# Minibinder variants against a Cyclobacteriaceae sorting domain protein

The target is a secretion system C-terminal sorting domain-containing protein from Cyclobacteriaceae.

Target sequence: MKKFMTMLFVAGIASGAFAYNDEKTVEIRQTEPAKVMVAVAEAPNTALTVKITDSDNRLVLRDRITKSEAFAKRYDLNALPAGEYSIEVADENGTLRTATFNTAIKNKPAVFSRVTAMGDNQYRLLVSNLAAKDVTVQIYDGEKLIHTETVDNPQGLHKIYTIAKPGFPNSISFRVSTASGFETFVAAR

Starting binder sequence: SMEEIVKKALSIVRSMEKAVEEKLIEFSKEPNADKEETMMYQDIMKFLESIEDFLEEILSQLQQ

Modelled complex:
Amino acid sequence: MKKFMTMLFVAGIASGAFAYNDEKTVEIRQTEPAKVMVAVAEAPNTALTVKITDSDNRLVLRDRITKSEAFAKRYDLNALPAGEYSIEVADENGTLRTATFNTAIKNKPAVFSRVTAMGDNQYRLLVSNLAAKDVTVQIYDGEKLIHTETVDNPQGLHKIYTIAKPGFPNSISFRVSTASGFETFVAAR
Amino acid sequence: SMEEIVKKALSIVRSMEKAVEEKLIEFSKEPNADKEETMMYQDIMKFLESIEDFLEEILSQLQQ
């Protein structure tokens, strides 16, 4: 029988800014097929309860969190049968966030991309590619395709692009795709 | 002020994003980079980006 593993990340973020929107202060993300992360971006006022239930609505995990600051906590479900699960994060006043996820899905997208606007019509693209497939980069100005490039480095790409036409902020976007069908559109940050 | 607090939080988050980004760039150049470690940094970056997006929305509301 495998143990549940919990990994805790603590982020020091000013809590006052997060008090305006409770729904946005709790995030639930499936980080691996059998791992789910709960992130709370501000200090909770009361204890939090995390409950994970299986497809038969049976409680498989309960965790009580009494942290006084922003945190992230990852739950490892590898010891449980593969299947669909529901997760609820609640406080004394009720449910803050729910999500469902399926641990039977073994393939996680292995391509991460990020675009940073650097000023002077320059954009930095980072592609972190674990898929071992060629990556295609397409640059759009609004709806117009202005550049296409295929990256033959299987580890990824880190490159600065200069767009000759001065654009409005937010008019430039990148499409990152692979031959396997992965595709994402990335706006500059 | 609340605006100053949010701006400081954004600065902290962006510093963390820069550190994580440097790791991801390093991994993208290594033929033997550990896949589990790379995936962990990808996930950390996505989390930080979510916090940044939230803080930017708050800042936009404060500046109206």

Every structure and binding outcome here comes from computation rather than experiment.

## L55→E

The predicted effect of L55→E on binding, judged against the starting design as the first incumbent, is neutral. In the binder's second helix, L55 has no consistent target partner, while E55 rests against target A17 in a shifted pose. Binder D43 also gains a salt bridge to target R74, but there is no net benefit, and L55 stays.

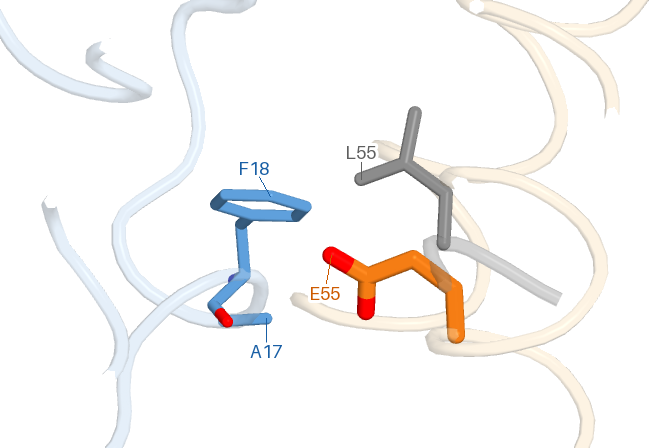
L55→E near target A17 and F18, with the old side chain in gray, the new one in orange and target residues in blue. In every panel, a dashed line is a polar contact in that particular model; the text follows the consensus of the predictions, so the two can differ.

## F47→V

Of the incumbent and the F47→V design, the better predicted binder is neither. On helix 2, F47 lies against target A72, whereas the smaller valine meets target M37. The aromatic ring appears dispensable, but with nothing gained, F47 is kept.

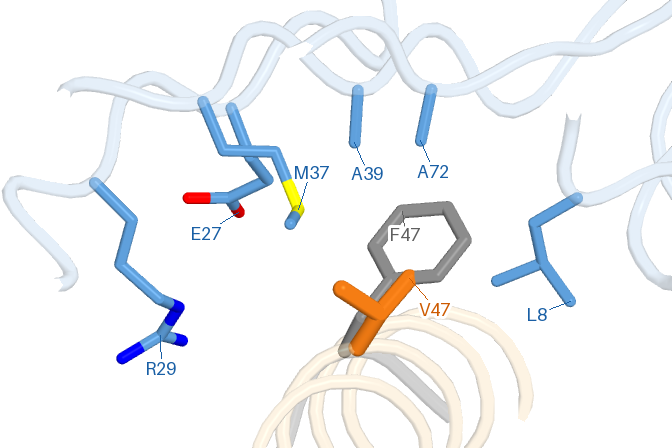
F47→V among target residues including M37, A39 and A72.

## I25→H

What I25→H does to modelled binding is weaken it. I25, on helix 1, sits against target L126 and H158, and the histidine design cannot be placed reliably. A polar ring is probably a poor substitute for a branched hydrocarbon on this patch, and I25 stays.

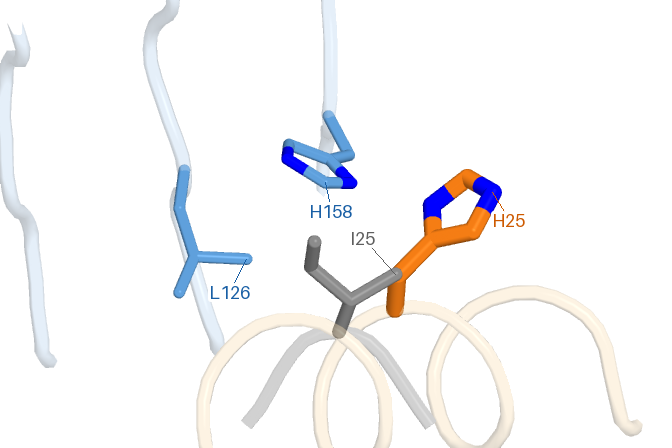
I25→H beside target L126 and H158.

## E49→Q

With E49→Q, the design is expected to rank far below the incumbent as a binder. E49, on helix 2, forms salt bridges with target R114 and R189, and its backbone hydrogen-bonds to that same R189. Glutamine yields no dependable pose. Since it keeps roughly the shape of glutamate, the lost negative charge is the likely cause.

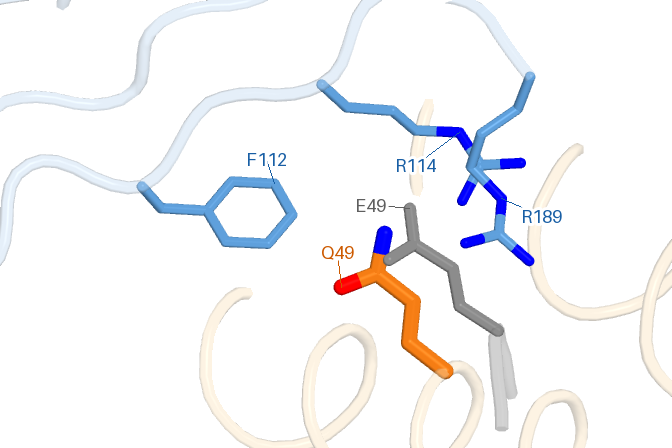
E49→Q with target F112, R114 and R189.

## E49→K

Judged against the incumbent, the computed effect of E49→K on binding is a large reduction. No trustworthy pose emerges, but lysine would put a positive charge where glutamate pairs with target R114 and R189. Together with the glutamine result, this suggests that the arginines need an acidic partner. E49 is retained.

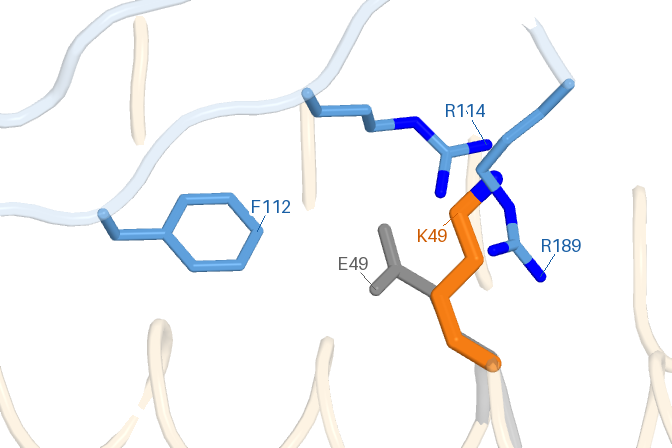
E49→K laid onto the incumbent's pose, with target F112, R114 and R189.

## K46→R

Between the incumbent and the K46→R design, the better predicted binder is the new design, by a wide margin. K46, on helix 2, leans on target F112. Arginine keeps that contact and adds a hydrogen bond to the backbone of target P109. The pose shifts, and the backbone of binder S28 gains a hydrogen bond to target N153.

Arginine's flat, donor-rich guanidinium group plausibly reaches a backbone carbonyl that lysine does not engage. R46 is carried forward.

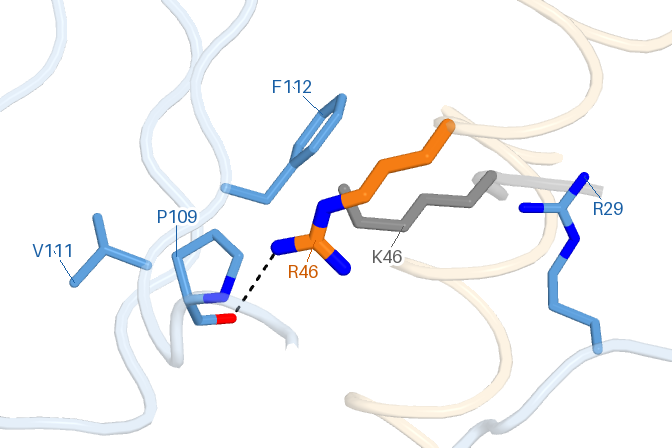
K46→R with target R29, P109, V111 and F112.

## E21→K

E21→K is predicted to weaken binding greatly. From helix 1, E21 forms salt bridges with target R114 and R124, while the lysine design has no well-defined placement. Reversing the charge probably turns attraction into repulsion, and the incumbent keeps E21.

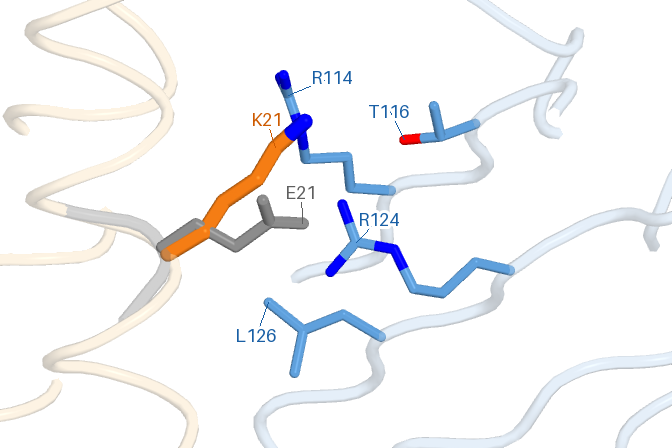
E21→K laid onto the incumbent's pose, with target R114, T116, R124 and L126.

## F27→Q

With F27→Q, the design is expected to rank above the incumbent as a binder. Both residues, on helix 1, only graze target Q155. The pose moves and binder M45 loses its contact with target R114, so the contacts do not explain the gain. Q27 joins R46 in the incumbent.

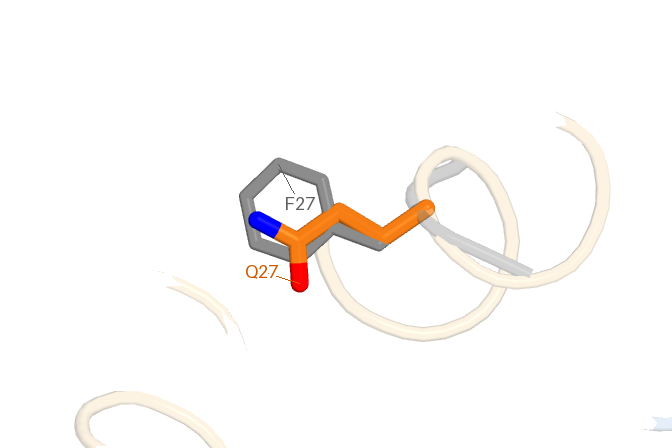
F27→Q with the earlier binder laid onto the new pose and no target residue near enough to draw.

## E30→T

The modelled effect of E30→T on binding, relative to the incumbent, is neutral. In the loop between the binder's helices, E30 just brushes target Q155, while T30 hydrogen-bonds to it through the binder backbone in a shifted pose. Such a bond needs no particular side chain, which may be why the position tolerates the change. E30 stays.

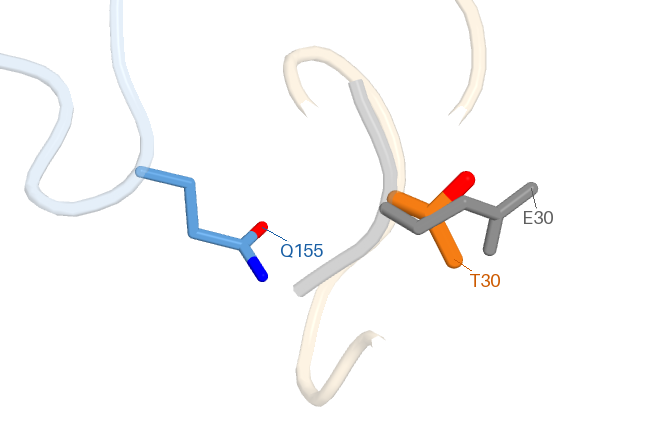
E30→T near target Q155, with the earlier binder laid onto the new pose.

## M45→F

Of the incumbent and the M45→F design, the better predicted binder is the incumbent, by far. M45, on helix 2, rests on target F112, and phenylalanine touches target R114 as well. However, the pose shifts: binder E17 loses its packing and salt bridge with target R114, and binder L24 leaves target L126.

The rigid ring seems to unseat helix 1, at a cost that new contacts elsewhere do not repay. The change is dropped.

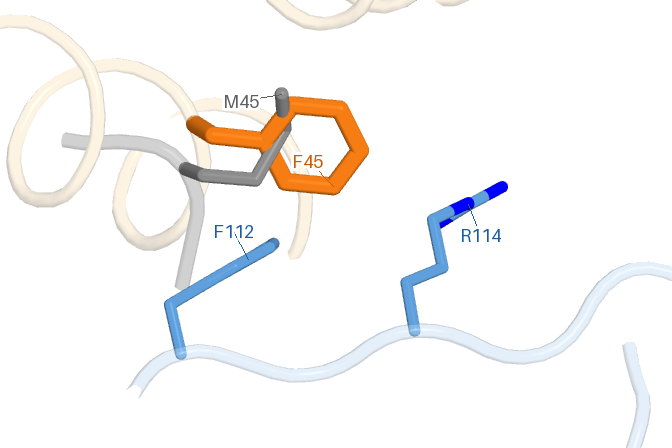
M45→F beside target F112 and R114.

## R46→N

What R46→N does to computed binding is weaken it. Asparagine still touches target F112, but loses arginine's packing against target P109 and the hydrogen bond to its backbone. Lysine also lacks that bond, so arginine's combination of reach and donor geometry is the likely advantage. R46 remains.

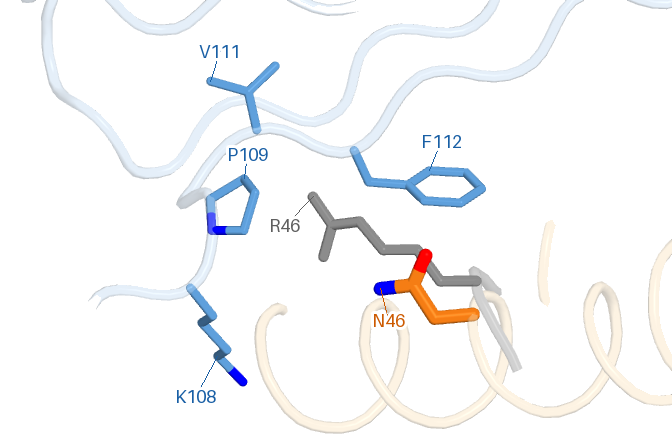
R46→N with target K108, P109, V111 and F112.

## M45→W

With M45→W, predicted binding falls far below the incumbent's. Methionine fits against target F112, whereas tryptophan gives no reliable pose to inspect. Both aromatic replacements fare badly, suggesting a space suited to a slim, flexible side chain. M45 is kept.

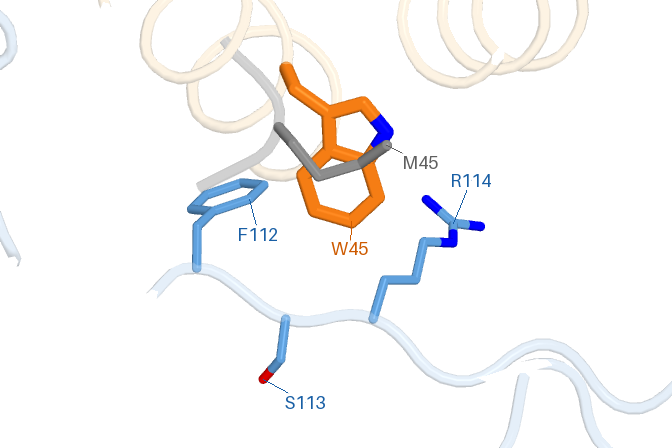
M45→W with target F112, S113 and R114.

## D43→Y

The predicted effect of D43→Y, judged against the incumbent, is a reduction in binding. D43, on helix 2, lies against target K108 and forms a salt bridge with it. Tyrosine instead contacts target T31, E32 and P109, and in the shifted pose binder R46 loses its hydrogen bond to target P109. The new packing apparently cannot replace those polar interactions, and D43 stays.

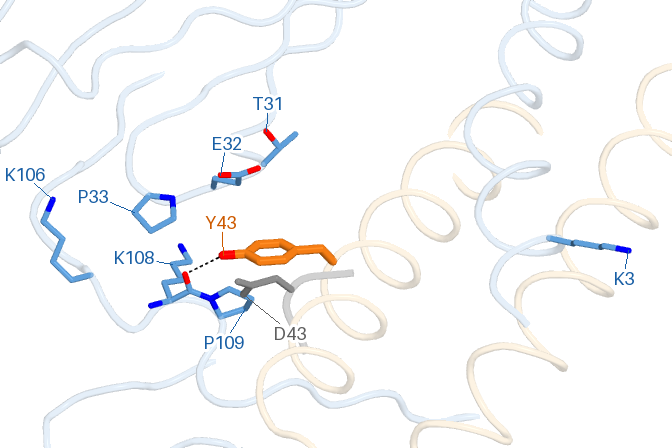
D43→Y among target residues including T31, E32, K108 and P109.

## E21→D

Between the incumbent and the E21→D design, the incumbent is predicted to bind far better. Aspartate preserves the salt bridges to target R114 and R124, so the contacts alone do not explain the drop. The pose does shift, and the shorter side chain may reach the arginines only by pulling the binder out of position. E21 is retained.

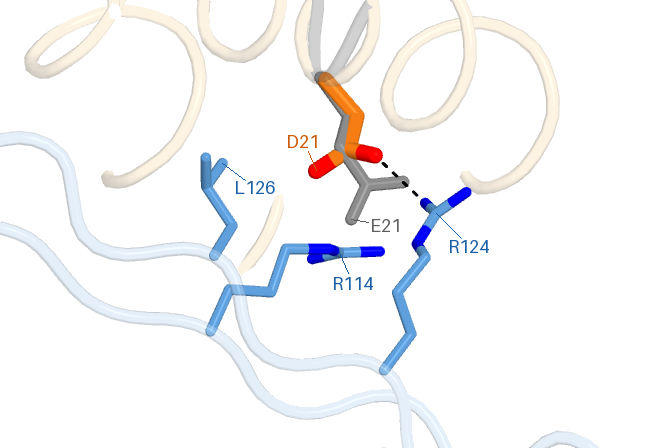
E21→D with target R114, R124 and L126, the earlier binder laid onto the new pose.

## S28→V

What S28→V does to modelled binding is strengthen it. Near the end of helix 1, S28 hydrogen-bonds through its backbone to target N153. Valine keeps that bond and also nestles against target S128, G156 and L157, while the pose adjusts and binder F47 meets target T6. The branched, nonpolar side chain probably fills space that serine leaves open. V28 is carried forward.

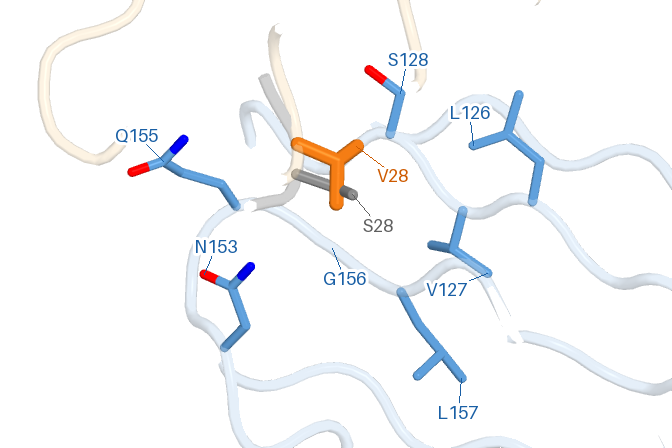
S28→V among target residues including S128, N153, G156 and L157.

## Q42→R

With Q42→R, the design is expected to rank far below the incumbent as a binder. Q42, on helix 2, sits among target F112, S128 and L130, hydrogen-bonding to the serine's backbone and side chain. Arginine abandons target S128 and bonds to the backbone of target P109, while binder R46 loses its own bond there. The change seems both to remove a polar anchor and to compete with a neighbour, and Q42 stays.

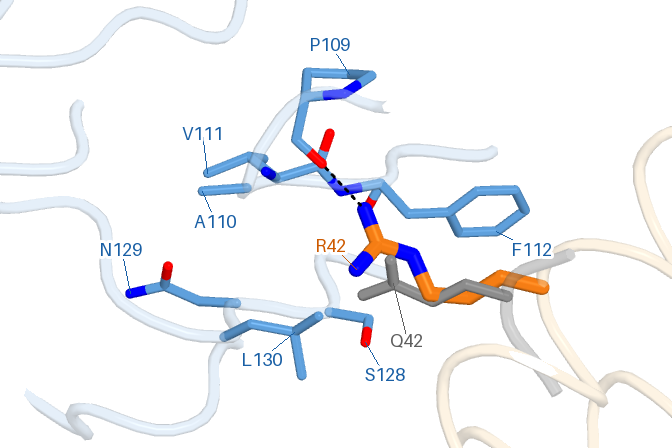
Q42→R among target residues including P109, F112, S128 and L130.

## K46→R, F27→Q and S28→V together

The best design overall carries these three changes and is predicted to bind far better than the start, with a confidently modelled interface.

Final binder sequence: SMEEIVKKALSIVRSMEKAVEEKLIEQVKEPNADKEETMMYQDIMRFLESIEDFLEEILSQLQQ

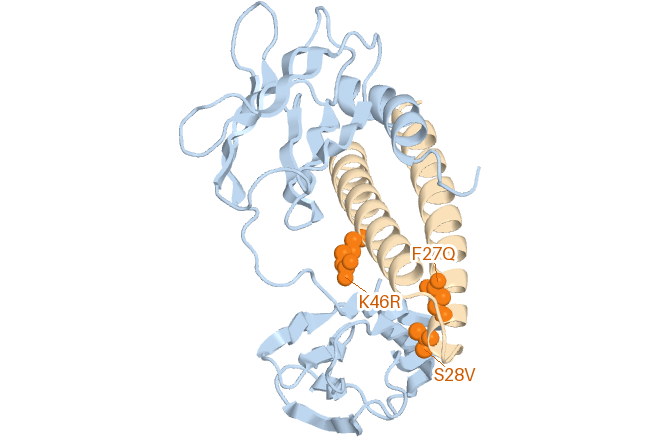
The whole final complex, with the target in pale blue, the binder in pale orange and the changed side chains as orange spheres.

The predictions favor acidic binder residues facing the target's basic ones: E21 for target R114 and R124, E49 for target R114 and R189, and D43 for target K108. Binder E17, E52 and D53 add untested salt bridges. Nonpolar, nonaromatic side chains suit the target's strands, with binder I25 on target L126, binder V28 by target G156 and L157, and binder M45 on target F112. Hydrogen bonding favors binder Q42 for target S128 and binder R46 for the backbone of target P109.

On the binder, the predictions argue against removing or reversing the tested interface acids, shortening E21 or R46, placing histidine at 25 or an aromatic ring at 45, and putting a competing arginine at 42. They prefer glutamine to phenylalanine at 27 for unclear reasons, and are indifferent to the changes tried at 30, 47 and 55.